Mutating a nanobody against an Enterococcus DUF6877 domain-containing protein

The site on this target, a DUF6877 domain-containing protein from Enterococcus, mixes oily and charged surface. Its helices expose leucines and an isoleucine among polar and acidic side chains, and an adjoining loop presents an aspartate and open backbone groups. A binder has to cover the hydrophobic part while finding partners for the polar groups that it takes out of water.

Target sequence: MVLLKQKNEERDYVLAIDEINNLLSSYDFPLEVLEDVTHRLECCKEESYVKQQLRYLNNMVNAGFASLKSKKSSRN

Starting nanobody (VHH): EVQLVESGGGLVQPGGSLRLSCAASGSTVSSSWNAWYRQAPGKGRELVAGITLSGTTQYADSVKGRFTISRDNAKNTLYLQMNSLRPEDTAVYYCAFFDLGSSGGIFKRYWGQGTLVTVSS

The predicted pose of the binder on its target:
Amino acid sequence: MVLLKQKNEERDYVLAIDEINNLLSSYDFPLEVLEDVTHRLECCKEESYVKQQLRYLNNMVNAGFASLKSKKSSRN
Amino acid sequence: EVQLVESGGGLVQPGGSLRLSCAASGSTVSSSWNAWYRQAPGKGRELVAGITLSGTTQYADSVKGRFTISRDNAKNTLYLQMNSLRPEDTAVYYCAFFDLGSSGGIFKRYWGQGTLVTVSS
């Protein structure tokens, strides 16, 4: 029982990190958001804190503060 | 091992221009989030400009319209073109690369040693 709980927490941590990396590679976040997340994760890497950063990034995407992609499109 | 070496700093008069370079090894500019920071005497380090992985550029309000961040993938070099320089732009400028982690790994930020820009009449 304890071993299964520990394995689930480790898997949840890895999944949360992978999703953060996926979001950072897929969306153009404001500089302030990227700086905040970078600083926070350099300072603390506990699972609950990492999940809080993932939720923060998802909230930014859902609220429209980050757009999928895309970069330099041709300018009129 | 990631190494970042800034160059191009110097003494310039107000209204002048400089172009900073950040030569990278051990990481690639196109596979990382790239940024320029600066630190004025007696102050903390502040973010000036960044390029996302998709290539979108973003700027601090204090430099919009005057500074341009760019990169040259063939030379593996990040640039900051600084125009219309003002005395308050005087600072040590640092480049930073943010490499995404592998599976389960948290991304890392790497710093250069900095290059001094002095804007003085």

All complexes here are computed models, and the binding outcomes are predictions drawn from them, not measurements. Residues are numbered sequentially along each chain, not by an antibody scheme.

At the start, the binder's CDR2 faces the target loop: Thr52, Ser54 and Thr56 hydrogen-bond to target Asp28, and Gln58 to the nearby backbone. Trp33 in CDR1 covers target Leu31 and Leu34, while CDR3 lies against the helices. Each design is made from and compared with the reference, the best design so far, which is initially this nanobody.

1. Gln58→Tyr + Arg109→Thr is predicted to be harmful. In the reference, Gln58 hydrogen-bonds to the backbone of target Phe29 and Leu31 and rests against Pro30 and Leu31. Arg109, in CDR3, forms salt bridges with target Glu35 and Glu42 and leans on Thr38. The mutant cannot be placed reliably on the target, and this pair alone does not show which loss matters.

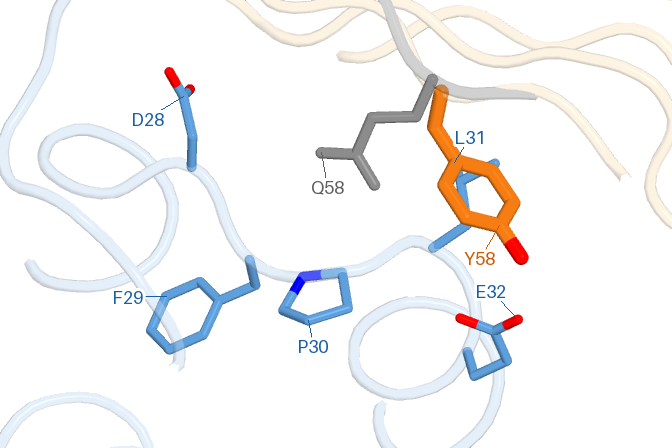
Gln58→Tyr beside target Asp28 to Glu32, with the old side chain gray, the new one orange and the target's residues blue. Only one of the repeated predictions is pictured each time, with dashes for its possible hydrogen bonds; a bond that most other predictions lack is treated as absent in the text.

2. Ser32→Asn is predicted to be harmless, with no net gain, so the reference stays. Neither side chain at this CDR1 position keeps a steady contact with the target. Elsewhere, binder Trp33 gains a hydrogen bond to the target's Phe29 backbone and binder Phe98 meets target Leu31, while binder Arg109 loses both salt bridges. These shifts may offset one another.

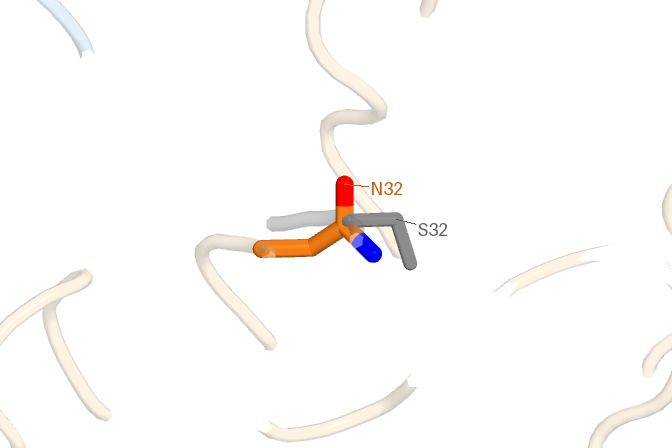
Ser32→Asn, with no target residue near enough to draw.

3. For Arg109→Asn, the predicted effect is harmful. Asparagine is neutral and much shorter than arginine, so it probably cannot reach across target Thr38 or complement the glutamates on either side. The model finds no dependable binding mode.

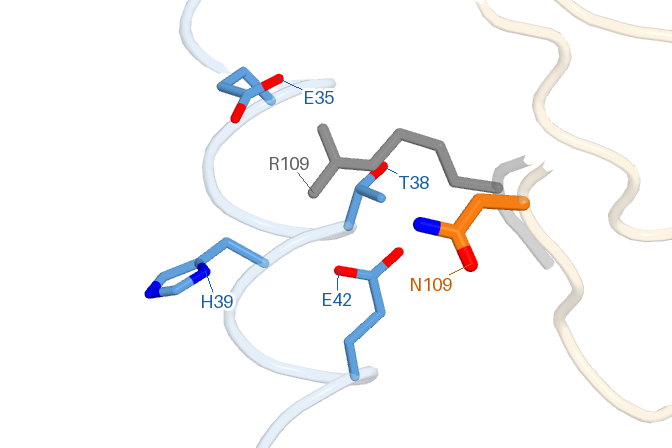
Arg109→Asn near target Glu35, Thr38, His39 and Glu42.

4. Arg109→Thr on its own is predicted to be harmful, and the binder's placement is uncertain. Threonine, like asparagine, lacks the length and positive charge that appear to suit this acidic stretch of helix. This mutation could account for the outcome of design 1, leaving the effect of binder Tyr58 unknown.

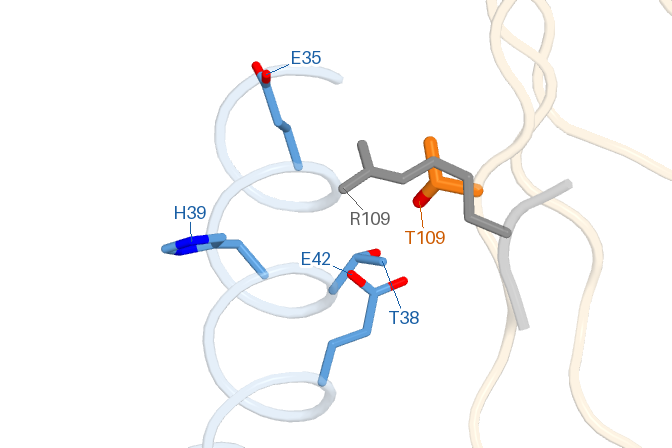
Arg109→Thr with target Glu35, Thr38, His39 and Glu42.

5. Thr56→Arg + Phe98→Leu comes out as harmless but no better in the prediction, and is not kept. Arg56 replaces threonine's hydrogen bond to target Asp28 with a salt bridge, and Leu98 in CDR3 touches target Thr38 as phenylalanine does. Binder Arg109 trades its packing against Thr38 for a hydrogen bond, while binder Phe107 loses contact with target Leu24 and Val37. Any benefit of the new charge pair may be cancelled by poorer hydrophobic cover.

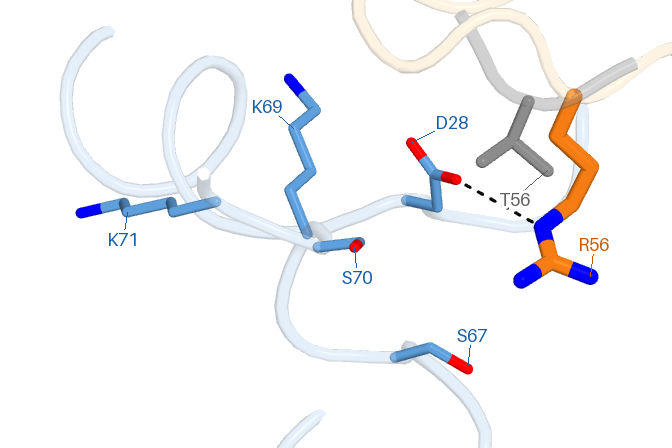
Thr56→Arg among target Asp28, Ser67, Lys69, Ser70 and Lys71.

6. Thr56→Arg + Ile106→Glu is predicted to be harmful and yields no trustworthy complex. In the reference, Ile106 in CDR3 nestles against target Ile17, Leu41 and Lys45. Since Arg56 is tolerated in design 5, suspicion falls on the glutamate, although it is not tested alone. A carboxylate would likely be costly to bury against two aliphatic side chains, even with a lysine nearby.

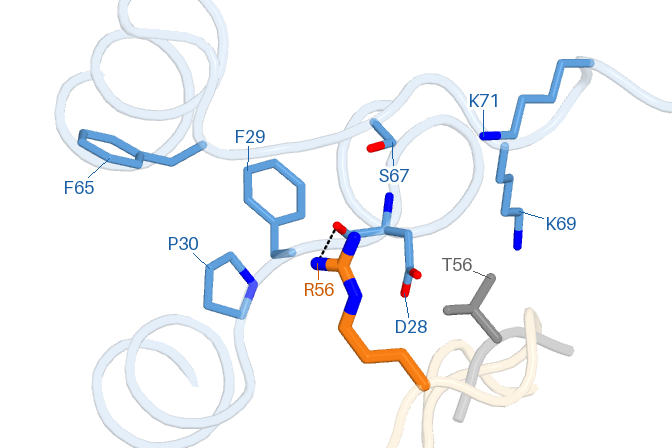
Thr56→Arg with target residues including Asp28, Phe29, Pro30 and Lys69.

7. Leu100→Asp has a harmful predicted effect. The CDR3 leucine lies against target Leu24 and Ser25, and with aspartate the binder has no well-defined position. The two side chains are similar in shape, so the likely trouble is a negative charge that must shed water beside a leucine.

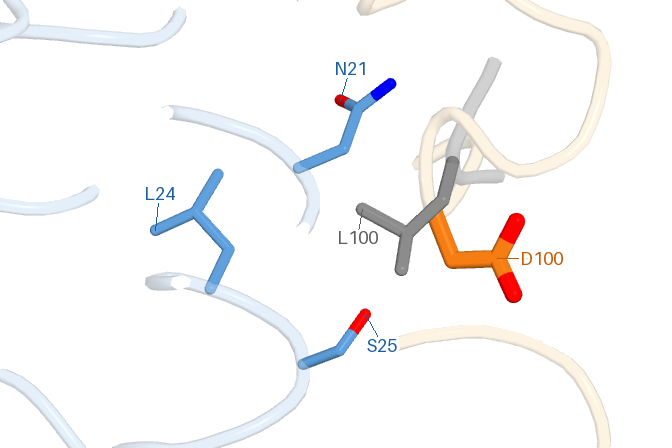
Leu100→Asp next to target Asn21, Leu24 and Ser25.

8. Trp33→Tyr is predicted to be harmless, level with the reference, and tryptophan stays. Tyrosine still covers target Leu31 and Leu34, and it adds hydrogen bonds to the backbone of target Leu24 and Tyr27. Either aromatic ring seems adequate for this patch. The extra bonds may only repay the cost of taking a hydroxyl out of water.

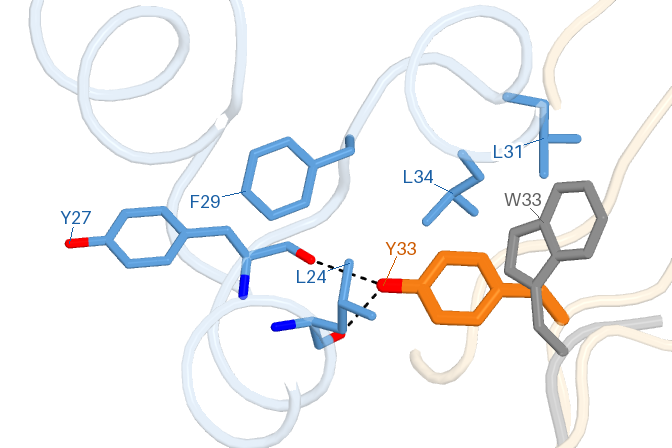
Trp33→Tyr amid target Leu24, Tyr27, Phe29, Leu31 and Leu34.

9. Together, Gly101→His + Arg109→Asn are predicted to be harmful. Gly101 in CDR3 only grazes target Asn21, and the mutant complex is too uncertain to show what histidine does. Asn109 is already unfavorable alone, and histidine evidently does not compensate for it.

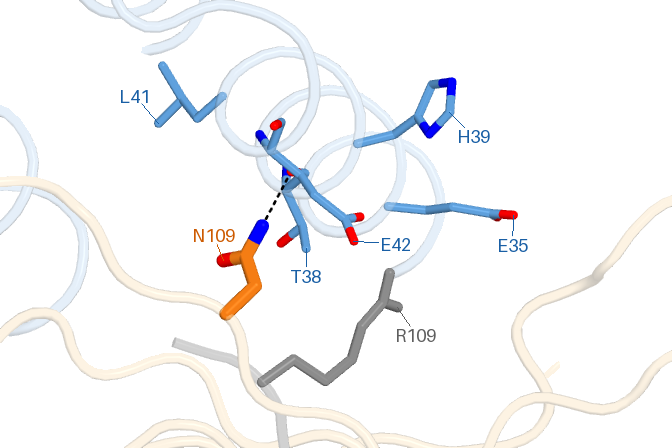
Arg109→Asn facing target Glu35, Thr38, His39, Leu41 and Glu42.

10. The prediction for Thr52→Trp + Thr56→Glu is harmful. Both threonines touch and hydrogen-bond to target Asp28 in the reference, whereas the mutant has no reliable docking arrangement. Tryptophan may crowd the loop, and glutamate may repel the aspartate, but the two effects cannot be separated.

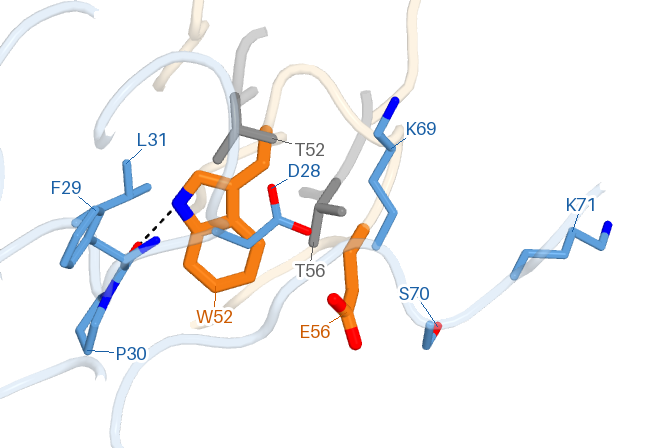
Thr52→Trp + Thr56→Glu beside target Asp28 to Leu31 and Lys69 to Lys71.

11. Tyr59→Ile is predicted to be harmless, making little difference, and is not carried forward. The tyrosine at the end of CDR2 just brushes target Leu31, and isoleucine makes no lasting contact. This position appears peripheral to the interface.

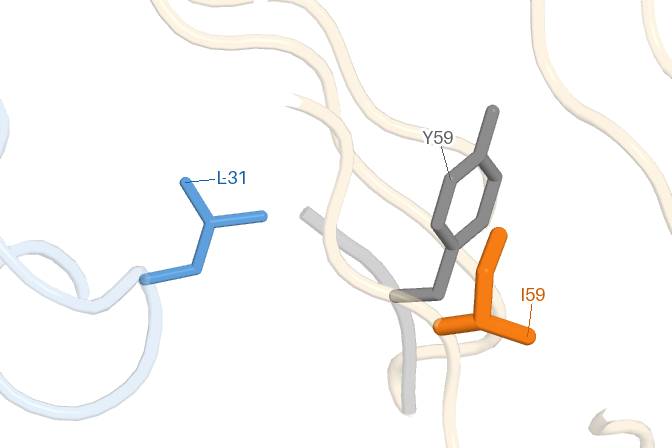
Tyr59→Ile with target Leu31.

12. With Phe98→Thr + Arg109→Ala, the predicted result is harmful. Two large side chains that flank target Thr38 become small, the partner for target Glu35 and Glu42 disappears, and no convincing complex emerges. Losing arginine may be enough, as in designs 3 and 4, so threonine's share is unknown.

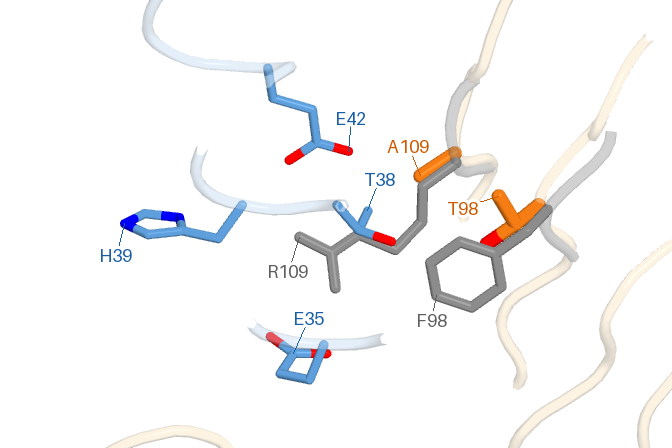
Phe98→Thr + Arg109→Ala near target Glu35, Thr38, His39 and Glu42.

13. Thr52→Arg is predicted to be helpful, and this design becomes the reference. Arginine gives up threonine's hydrogen bond to target Asp28 but still lies against that residue, and it reaches the backbone of target Phe29 with a new hydrogen bond. Binder Trp33 now touches Phe29 too, and binder Gln58 bonds to target Glu32. In exchange, target Glu35 loses its hydrogen bond with framework Tyr37 and its salt bridge with binder Arg109. A long, positive hydrogen-bond donor plausibly suits an acidic loop with accessible backbone carbonyls.

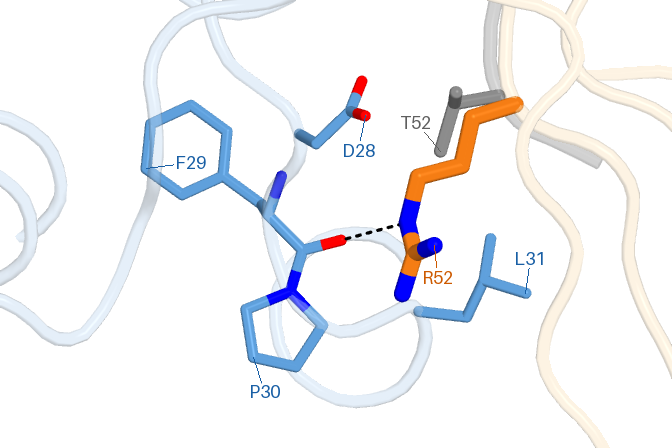
Thr52→Arg alongside target Asp28, Phe29, Pro30 and Leu31.

14. Arg52→Phe + Ile106→Val is predicted to be very harmful, leaving the binding mode unresolved. Phenylalanine cannot make arginine's hydrogen bond to the target's Phe29 backbone, and valine offers one carbon fewer to the patch around target Ile17 and Leu41. The first change is chemically more drastic, but neither is isolated.

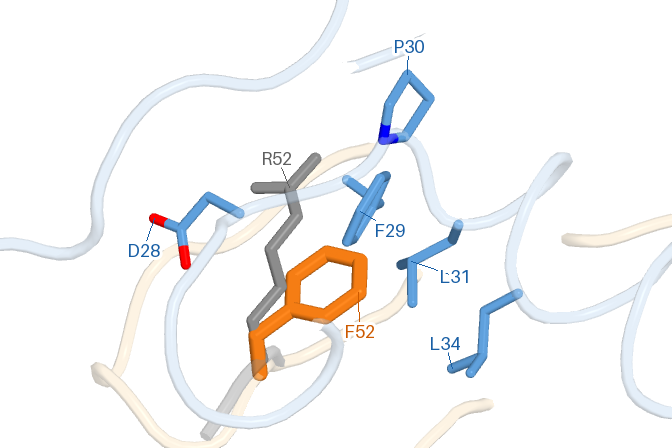
Arg52→Phe with target Asp28 to Leu31 and Leu34.

15. A strongly harmful effect is predicted for Leu53→Ala + Gly101→Asn. Alanine trims the CDR2 side chain that rests on target Ser25. Asparagine adds bulk near target Asn21 and may disfavor a CDR3 backbone shape that glycine allows. Without a credible model of the mutant complex, either explanation remains possible.

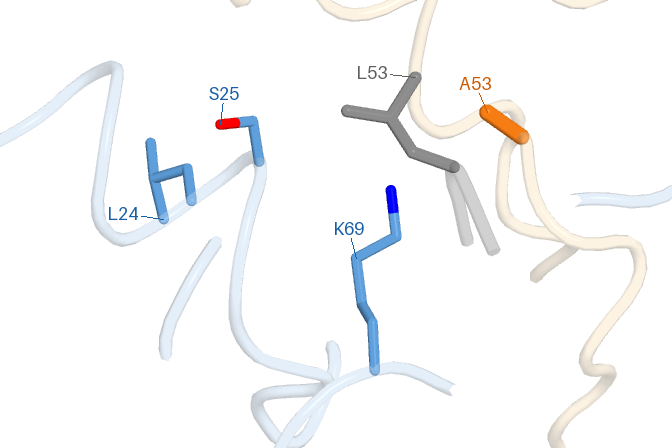
Leu53→Ala near target Leu24, Ser25 and Lys69.

16. Arg52→Val + Ser54→Glu is predicted to be harmful, and the new contacts cannot be assigned. In the reference, Ser54 hydrogen-bonds to target Asp28 and touches target Lys69. The pair removes arginine's bond to the loop backbone and brings an acid toward Asp28. As in design 10, charge repulsion is plausible but confounded by the change at binder position 52.

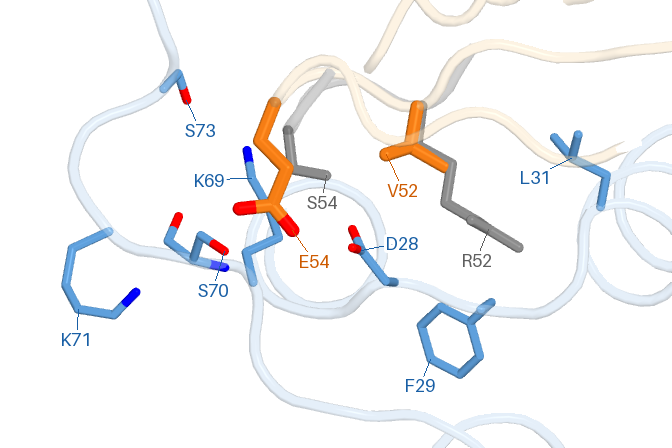
Arg52→Val + Ser54→Glu with target residues including Asp28, Phe29, Lys69 and Ser70.

17. Leu100→Val is predicted to be harmless, an even trade that leaves the reference unchanged. Valine keeps contact with target Leu24 and meets Asn21 in place of Ser25. Binder Arg52 exchanges its backbone bond for a salt bridge with target Asp28 and contact with Pro30, and binder Tyr37 regains target Glu35. Meanwhile, binder Phe98 and Ser103 lose target Thr38 and Asp18, respectively. A smaller neutral side chain seems acceptable where aspartate is not.

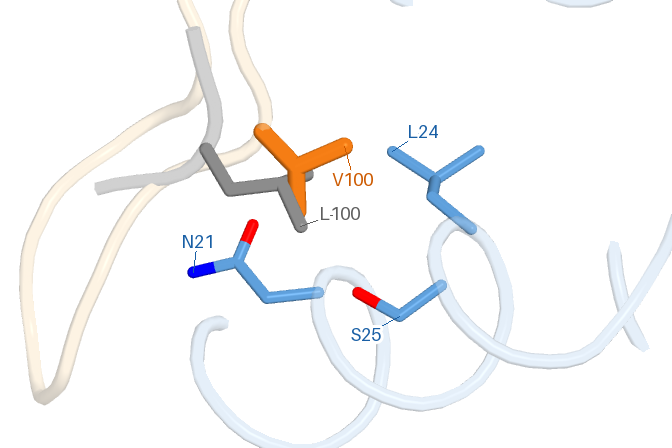
Leu100→Val beside target Asn21, Leu24 and Ser25.

18. Leu53→Tyr + Leu100→Gln is predicted to be very helpful, and both mutations join Arg52 in the reference. The binder shifts on the target. Where Leu53 touches target Ser25, Tyr53 lies against Asp28 and Lys69 and hydrogen-bonds to the Ser70 backbone. Gln100 rests on target Asn21 instead of Leu24 and Ser25. The backbone of binder Ser31 gains a bond to target Lys69, and binder Trp33 trades packing against target Phe29 for a bond to its backbone and contact with Pro30. Binder Ser54 loses its earlier bond to Asp28 and its contact with Lys69. Tyrosine may help by bridging two target loop segments, but the gain belongs to the pair.

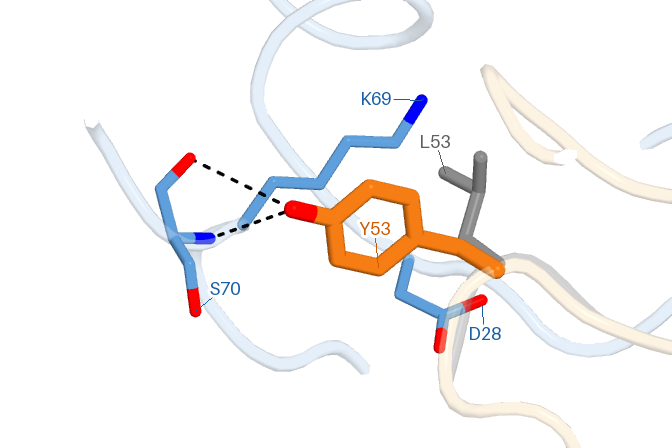
Leu53→Tyr with target Asp28, Lys69 and Ser70.

19. Tyr53→Ile is predicted to be harmful, so tyrosine stays. Isoleucine only skims target Leu24, with none of tyrosine's contacts to Asp28, Lys69 and Ser70, and binder Trp33 loses target Pro30. Because binder Gln100 is unchanged, this supports a role for tyrosine's ring and hydroxyl that an aliphatic side chain does not fill. It does not show what glutamine contributes.

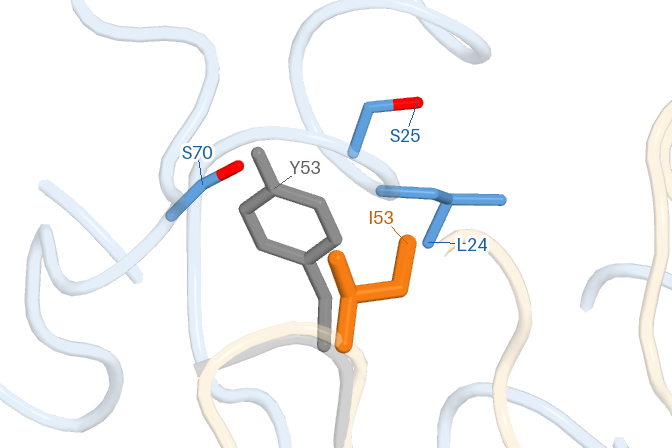
Tyr53→Ile near target Leu24, Ser25 and Ser70.

The best design overall is design 18, which carries Thr52→Arg + Leu53→Tyr + Leu100→Gln. It is predicted to be far better than the starting nanobody, with moderate confidence in its modelled interface.

Final sequence: EVQLVESGGGLVQPGGSLRLSCAASGSTVSSSWNAWYRQAPGKGRELVAGIRYSGTTQYADSVKGRFTISRDNAKNTLYLQMNSLRPEDTAVYYCAFFDQGSSGGIFKRYWGQGTLVTVSS

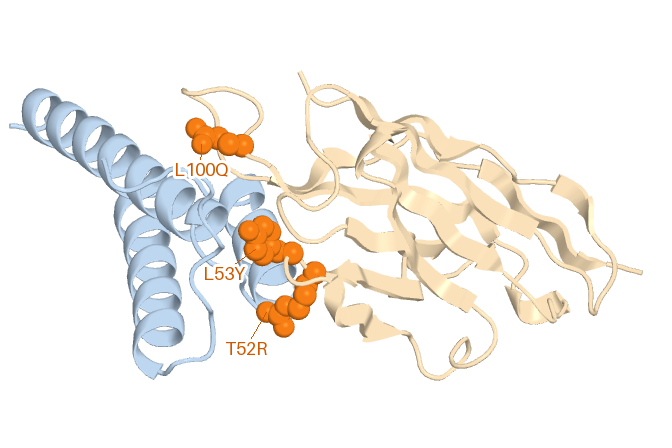
The whole final complex, with the target pale blue, the binder pale orange and the side chains that differ from the start as orange spheres.

At the target's loops, the predictions favor long side chains that can both pack and hydrogen-bond. In the final model, binder Arg52 forms a salt bridge with target Asp28 and bonds to the backbone of Asp28 and Phe29, while binder Tyr53 links Asp28 to target Lys69 and Ser70.

Along the helices, they favor keeping hydrophobic cover. An aromatic ring at binder position 33, tryptophan or tyrosine, suits target Leu31 and Leu34. Binder Leu47 and Phe98 add to that cover, Ile106 meets target Ile17 and Leu41, and Phe107 meets target Asn21 and Leu24. Binder position 100 accepts several uncharged side chains, with glutamine in the best design. Arginine is favored at binder position 109, facing target Glu35, even though its individual salt bridges come and go without a consistent penalty.

The predictions argue most directly against a short neutral residue at binder position 109, aspartate at 100 and isoleucine in place of Tyr53. Glutamate at 54, 56 or 106 also looks best avoided, although that evidence comes only from paired mutations.